Side-chain preferences of a nanobody interface with a DUF1844 protein

An aspartate on a helix, flanked by leucines and lying about a turn from a glycine, was the most distinctive residue of the site, offering a charged hydrogen-bond acceptor amid largely nonpolar neighbours. It belonged to the target, a DUF1844 domain-containing protein from Verrucomicrobiota, and the binder was a nanobody of 125 residues. None of these nanobodies was made or assayed, and all structures and effects on binding are computed predictions.

Target sequence: MAEVQKDTIGSREDTLRFLDLVGLFSTQGMMALGKLANPATGKAEKNLAAAQLFIDMLDMLERKTRNNLTADEAKVLRSALTDLRLMFVEESKASTEPSKSEAQETGTNETKVRFQKKYD

Starting nanobody: QVQLVESGGGSVQAGGSLRLSCAASGYVVVIDALGWFRQAPGKEREGVAALRRGDGRTYYADSVKGRFTVSLDNAKNTVYLQMNSLKPEDTALYYCAASYIASDRPLDPSSYDYWGQGTQVTVSA

Backbone model:
């Protein structure tokens, strides 16, 4: 199998800008999931409707760029989507069972641990 | 966009130790490569240590192997360089660097797109 250099779809600058865009939407998704503080307010506020919109935007980006990304670009985008979808499910459960889940959940790091493990 | 801020530099006598920190902010979730570089006056910037976030692999220049250790605290998005048994030839401005994509040349400065301002390490004889 011939291995073509994975940066043939434009300049390094374009790869950087694409991944900046993925990073922007991922960061906005994380803020909407309550996982990062909003720099303007200093607060981490959960808004699941907004989180779903940022996930949907990344999902649309994946579909519209399919077969036009380097392997590395596709991996970063796919990994971001996987992580956000997992966290969305966990935060959706926490929102529907707030008192019981908070009282029982001492393993507050399960999504965080899975995220770290995925990159390791 | 990723911002990197180094700290922990200073002056130390030969044989001493220092720990450098590099706090990353911005789109840190998508960073896969982190590295430490240094530049002495009149010399080119050279790779010291690097870490691939995805599999945790670490890389070291031969000149620092066994003395320096790179590590990452994912919860704080902070990469560390523990420098032991310091020598005068370790005197340099130390830079933290990051990339969204890990390279097969992790100690090459061209593999990195984001850079900190540097922190000075001075090792006296």
């Amino acid at each position: 199998m011939a291995e073509v250099q994975k940066d043939t779809i434009g300049s390094r600058e374009d790869t950087l800008r694409f991944l900046d865009l993925v990073g922007l939407f991922s960061t906005q998704g994380m803020m909407a999931l309550g996982k990062l503080a909003n720099p303007a307010t200093g607060k981490a506020e959960k808004n699941l409707a907004a989180a779903q919109l940022f996930i949907d935007m990344l999902d649309m980006l994946e579909r519209k760029t399919r077969n036009n990304l380097t392997a590395d670009e596709a991996k970063v985008l796919r990994s971001a989507l996987t992580d956000l979808r997992l966290m969305f499910v966990e935060e959706s459960k926490a929102s529907t069972e707030p008192s019981k889940s908070e009282a029982q959940e001492t393993g507050t790091n399960e999504t965080k641990v899975r995220f770290q493990k995925k990159y390791d | 966009q990723v911002q990197l801020v180094e700290s922990g530099g200073g002056s130390v006598q030969a044989g001493g130790s220092l720990r450098l920190s590099c706090a990353a902010s911005g789109y840190v979730v998508v960073i896969d490569a982190l590295g430490w570089f240094r530049q002495a006056p009149g010399k080119e910037r050279e790779g010291v240590a690097a870490l691939r976030r995805g599999d945790g692999r670490t890389y070291y220049a031969d000149s620092v192997k066994g003395r320096f250790t790179v590590s990452l605290d994912n919860a704080k998005n902070t990469v560390y360089l523990q420098m032991n048994s310091l020598k005068p030839e370790d005197t340099a401005l130390y830079y933290c660097a990051a990339s969204y994509i890990a390279s097969d040349r992790p100690l090459d400065p061209s593999s990195y797109d984001y850079w900190g301002q540097g922190t000075q390490v001075t090792v006296s004889a």

Residues are numbered sequentially along each chain, not by an antibody scheme. In the starting model, that aspartate, Asp20, accepted hydrogen bonds from the nanobody's Gln1 backbone and from Tyr100 and Tyr114 in CDR3. Ile101, also in CDR3, lay against the target's Leu19 and Asp72, while Val29 in CDR1 and Asn74 in the framework met the target's Phe115 and Gln116, respectively. Each mutant was built on, and compared with, the best design so far, here called the baseline. Edits always refer to nanobody residues.

The first mutant, p.Asp113Phe, replaced a CDR3 aspartate that formed a salt bridge with the target's Arg12 and rested on Leu16. It was predicted to bind far worse. No reliable pose emerged, so its contacts could not be described. Phenylalanine cannot supply a countercharge for arginine, and its ring may also have been too bulky here.

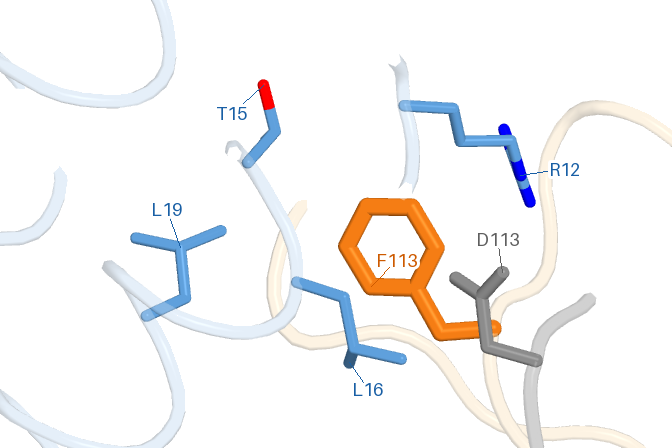
The p.Asp113Phe edit near Arg12, Thr15, Leu16 and Leu19, with the old side chain in gray, the new one in orange and target residues in blue, as in all close-ups. Throughout, dashed lines are the polar contacts of just the one model drawn; a bond that most other predictions lack is treated as absent in the text.

In p.Tyr100Ser, the residue exchanged was the CDR3 tyrosine that lay against the target's Leu19 and Asp20 and hydrogen-bonded to the latter. This mutant ranked far lower and could not be placed on the target with confidence. Serine retains a hydroxyl, but probably holds it too close to the backbone to do the same job, and it has no ring to cover the leucine.

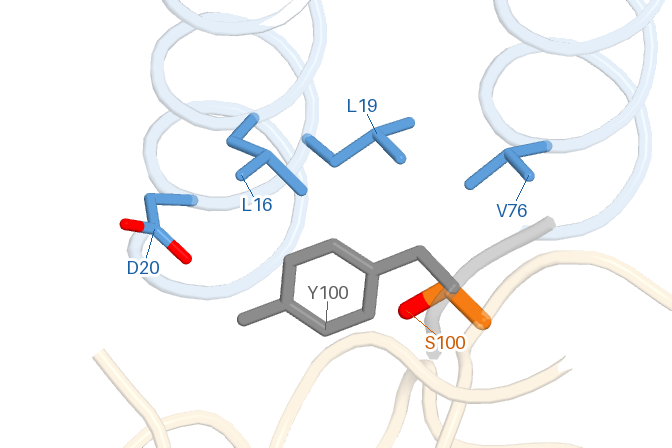
The p.Tyr100Ser edit with target residues Leu16, Leu19, Asp20 and Val76.

The next mutant combined p.Val30Ile in CDR1 with p.Gly54His in CDR2. Val30 sat on the target's Gly23 and Val76, whereas Gly54 had no persistent contact. Predicted binding was improved, and both edits entered the baseline. Ile30 kept the valine's partners and added Leu19 and Val22, while His54 found no stable partner. Because glycine leaves a hollow on a helix surface, the extra carbon of isoleucine plausibly filled the space around Gly23 more fully, although this mutant alone could not separate the edits.

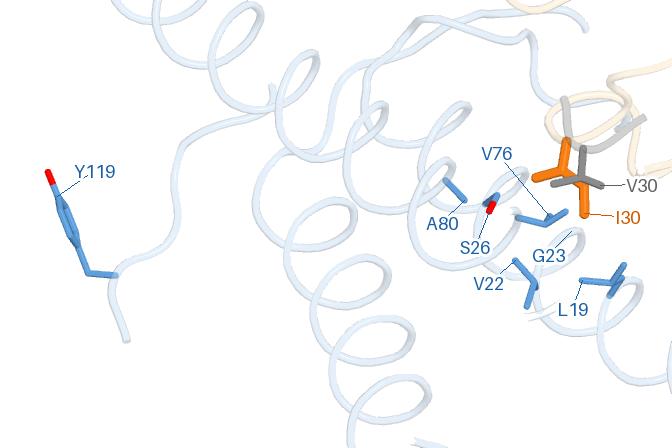
The p.Val30Ile edit among target residues including Leu19, Val22, Gly23 and Val76.

The edit p.Tyr27Gly removed a CDR1 ring that had covered the target's Asp20, Gly23 and Leu24. The mutant ranked higher and became the baseline. Gly27 only grazed Gly23, Leu24 and Thr27 of the target, but the backbone of the adjacent nanobody residue, Val28, gained a hydrogen bond to Thr27. Losing the ring, or gaining the flexibility of glycine, may have let the loop settle closer to the helix, which would be worth more than the packing given up.

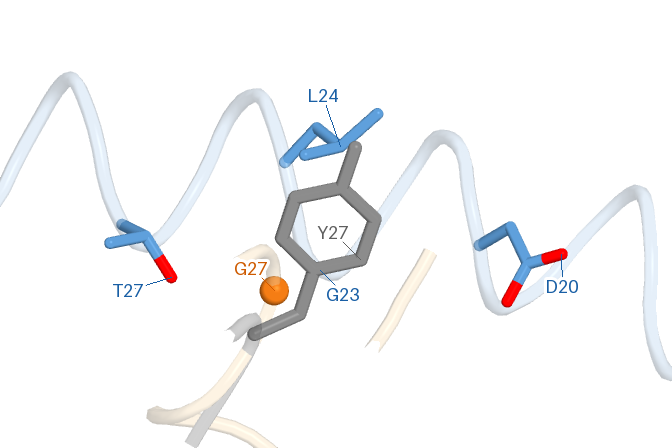
The p.Tyr27Gly edit beside target residues Asp20, Gly23, Leu24 and Thr27.

With p.Asp113Gly, the side chain at position 113 was removed. In the model of this baseline, the aspartate touched the target's Leu16 but showed no steady salt bridge. The mutant ranked worse, and Asp113 stayed. Gly113 made no lasting contact with the target. The cost may have come from lost packing, a looser CDR3, or the absence of a negative charge near Arg12.

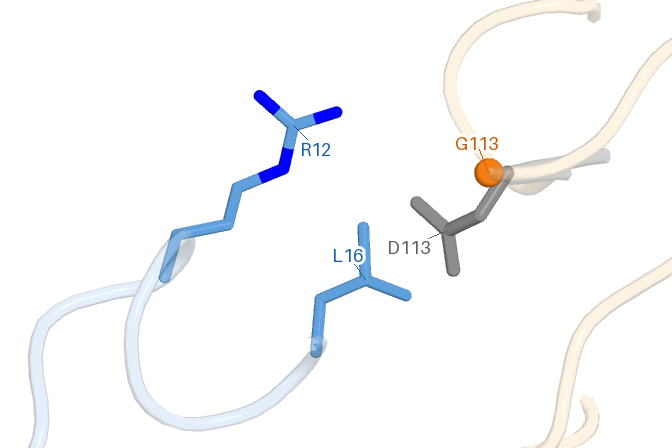
The p.Asp113Gly edit with target residues Arg12 and Leu16.

The isomeric edit p.Ile30Leu altered the side chain that spanned the target's Leu19, Val22, Gly23 and Val76. Predicted binding was greatly reduced. Leu30 still met Val22, Gly23 and Val76, but no longer reached Leu19. Since valine had also missed Leu19 and was tolerated, that loss was unlikely to be the whole explanation. Valine and isoleucine both branch at the beta carbon, whereas leucine branches farther out, suggesting that the hollow selected for shape as well as hydrophobicity.

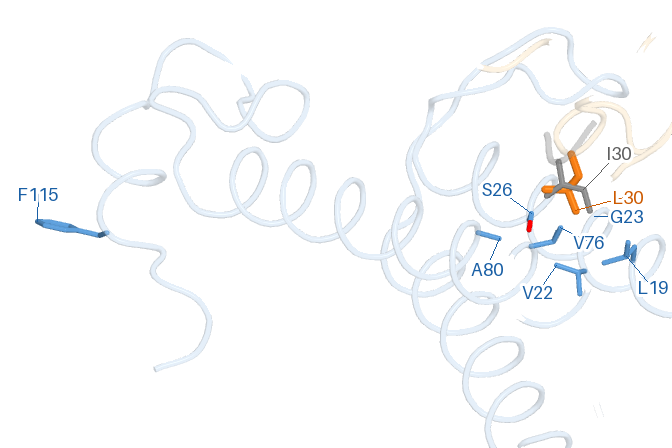
The p.Ile30Leu edit among target residues including Leu19, Val22, Gly23 and Val76.

Two CDR3 edits, p.Tyr100His and p.Asp113Tyr, were then made together. In this baseline Tyr100 contacted the target's Leu16, Leu19 and Asp20, with its hydrogen bond to Asp20, and Asp113 also lay against Leu16. The double mutant ranked far worse, and its pose was too uncertain to interpret. Histidine is shorter and more polar than tyrosine, and position 113 had again traded its charge for a ring. Either change could have been responsible.

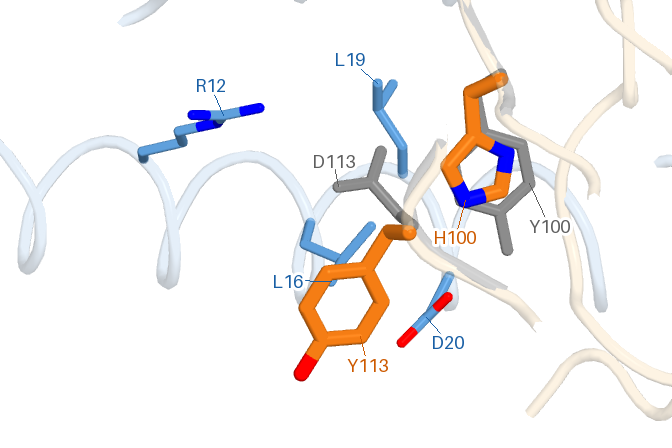
The p.Tyr100His and p.Asp113Tyr mutant laid onto the baseline pose, with target residues Arg12, Leu16, Leu19 and Asp20.

Another pairing joined p.Arg53Pro with p.Tyr100Phe. Arg53, in CDR2, only brushed the target's Tyr119, while Tyr100 bridged Leu16, Leu19 and Asp20. This combination was predicted to bind much worse. Pro53 had no regular contact, and Phe100 remained on Leu19 and Asp20 but lost both Leu16 and the hydrogen bond. A ring without a hydroxyl would be a poor neighbour for a carboxylate, yet proline could also have distorted CDR2, so the loss could not be assigned to the hydroxyl alone.

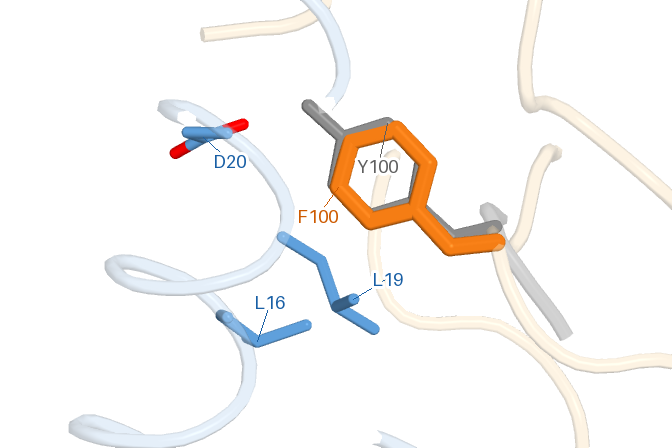
The p.Tyr100Phe edit with target residues Leu16, Leu19 and Asp20.

On its own, p.Tyr100Ala reduced the same tyrosine to a methyl group, removing the ring from the target's leucines and the hydroxyl from Asp20. The mutant ranked lower. Ala100 made only marginal contact with Leu19 and Val76, and the pose shifted, with the nanobody's Ile101 moving from Leu19 to Val76. That rearrangement may have compensated in part, although the contacts did not establish why alanine cost less than serine had on the starting design.

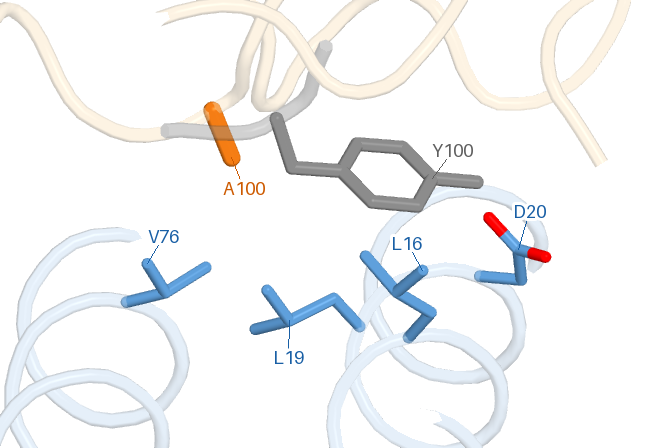
The p.Tyr100Ala edit near target residues Leu16, Leu19, Asp20 and Val76.

The edit p.Tyr100Ile put a branched aliphatic chain where the ring had met the target's Leu16, Leu19 and Asp20. Predicted binding was sharply reduced. Ile100 touched only Leu19, and the effects spread within the nanobody, as Ile30 lost the target's Val22 and Ile101 lost Leu19. Hydrophobic bulk apparently could not substitute for a flat ring with a polar tip, and it seemed to unsettle the neighbouring packing.

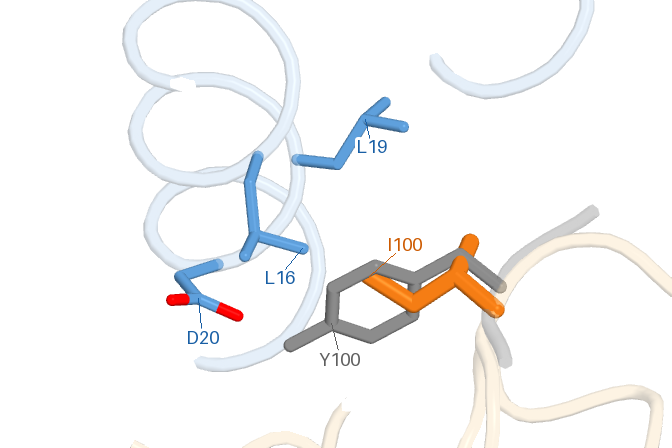
The p.Tyr100Ile edit with target residues Leu16, Leu19 and Asp20.

A smaller branched residue was introduced by p.Tyr100Val, again in place of the tyrosine that covered the target's leucines and bonded to Asp20. The ranking was far lower than that of the baseline. Val100 lay against Leu19 and Val76, and the nanobody's Ile101 again lost Leu19. Like isoleucine, valine had no way to hydrogen-bond to Asp20, and the branching that seemed to suit position 30 was apparently of no help here.

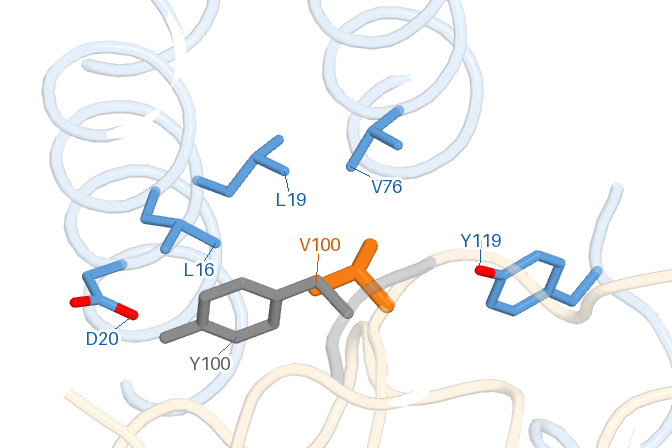
The p.Tyr100Val edit among target residues including Leu16, Leu19, Asp20 and Val76.

The edits p.Val29Ser and p.His54Trp were made in one mutant. By this stage Val29 lay on the target's Ser26, Thr27 and Met30, with a backbone hydrogen bond to Thr27, while His54 had no consistent partner. Predicted binding was essentially unchanged, and neither edit was kept. Ser29 retained the backbone bond and the packing on Ser26 and Thr27. It added hydrogen bonds to both residues, including the Thr27 backbone, but lost Met30. Trp54 did not engage the target. The polar gains may simply have offset the lost packing, since such bonds must compete with water.

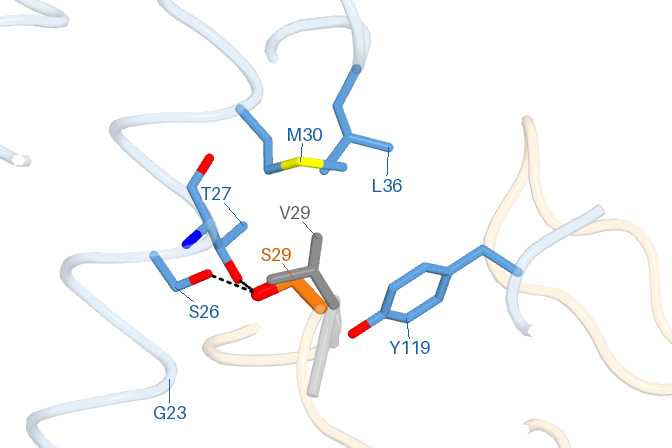
The p.Val29Ser edit among target residues including Ser26, Thr27 and Met30.

The reversion p.His54Gly took away the CDR2 histidine, which had made no sustained contact. This mutant ranked about level with the baseline, so His54 remained. Gly54 was equally uninvolved with the target. The result suggested that the earlier gain from the paired edits at positions 30 and 54 had come from Ile30.

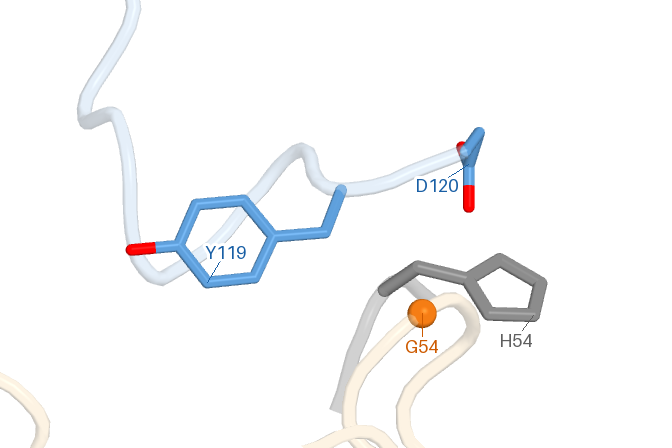
The p.His54Gly edit with target residues Tyr119 and Asp120.

In p.Ile30Tyr, an aromatic residue replaced the isoleucine nestled among the target's Leu19, Val22, Gly23 and Val76. The mutant was predicted to bind far worse, and no dependable pose was obtained. A site that had poorly accommodated even leucine probably lacked room for a rigid ring with a polar end.

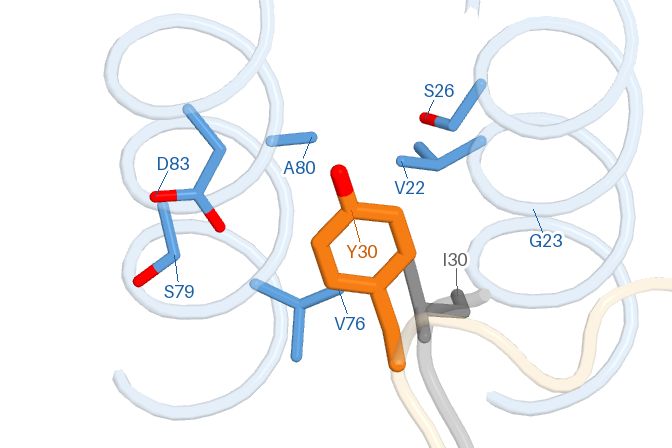
The p.Ile30Tyr edit among target residues including Val22, Gly23, Val76 and Ala80.

The edit p.Val29Tyr enlarged the CDR1 side chain that rested on the target's Ser26, Thr27 and Met30. It ranked better and was adopted. Tyr29 preserved those contacts and the backbone hydrogen bond to Thr27, and extended to Asp83, which it both packed against and hydrogen-bonded to. Serine had gained polar contacts at the expense of Met30, whereas tyrosine was long enough to add one while still covering the methionine, which probably explains the difference.

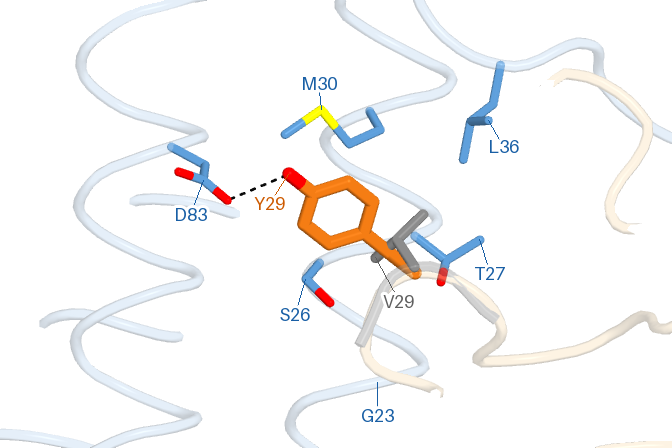
The p.Val29Tyr edit among target residues including Ser26, Thr27, Met30 and Asp83.

This mutant was the best design overall, carrying p.Tyr27Gly, p.Val29Tyr, p.Val30Ile and p.Gly54His. It ranked far higher than the starting nanobody, and its interface was predicted with confidence. In its model, Asp113 again formed the salt bridge with the target's Arg12, and Tyr114 lay on Leu16 as well as bonding to Asp20.

Final nanobody: QVQLVESGGGSVQAGGSLRLSCAASGGVYIIDALGWFRQAPGKEREGVAALRRHDGRTYYADSVKGRFTVSLDNAKNTVYLQMNSLKPEDTALYYCAASYIASDRPLDPSSYDYWGQGTQVTVSA

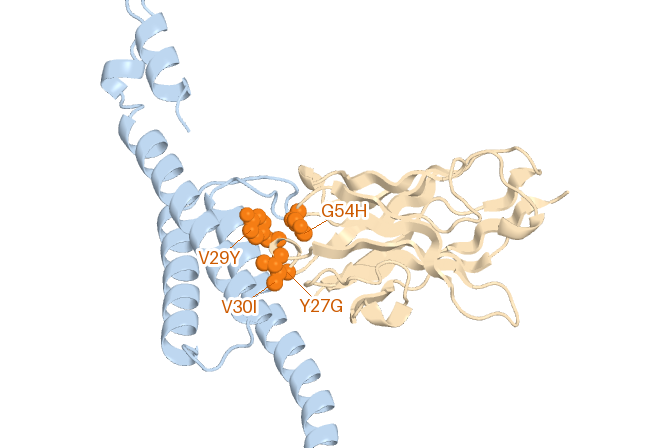
The whole final complex, with the target in pale blue, the nanobody in pale orange and side chains that differ from the start as orange spheres.

Taken together, the predictions favored a binder that surrounded the target's Asp20 with hydrogen-bond donors while covering Leu16 and Leu19. Tyrosine at nanobody position 100 did both, and every mutant lacking it ranked lower. Gln1, Ile101 and Tyr114 contributed contacts but were never varied. Aspartate was preferred at position 113, near the target's Arg12 and Leu16, over glycine or phenylalanine. In CDR1, the models favored isoleucine at position 30 for the hollow around Gly23, tyrosine at 29 to reach from Met30 to Asp83, and glycine at 27, which accompanied an added backbone bond to the target's Thr27. Position 54 appeared indifferent. The changes to avoid, by these predictions, were small or aliphatic residues at 100, leucine or tyrosine at 30, and loss of the aspartate at 113.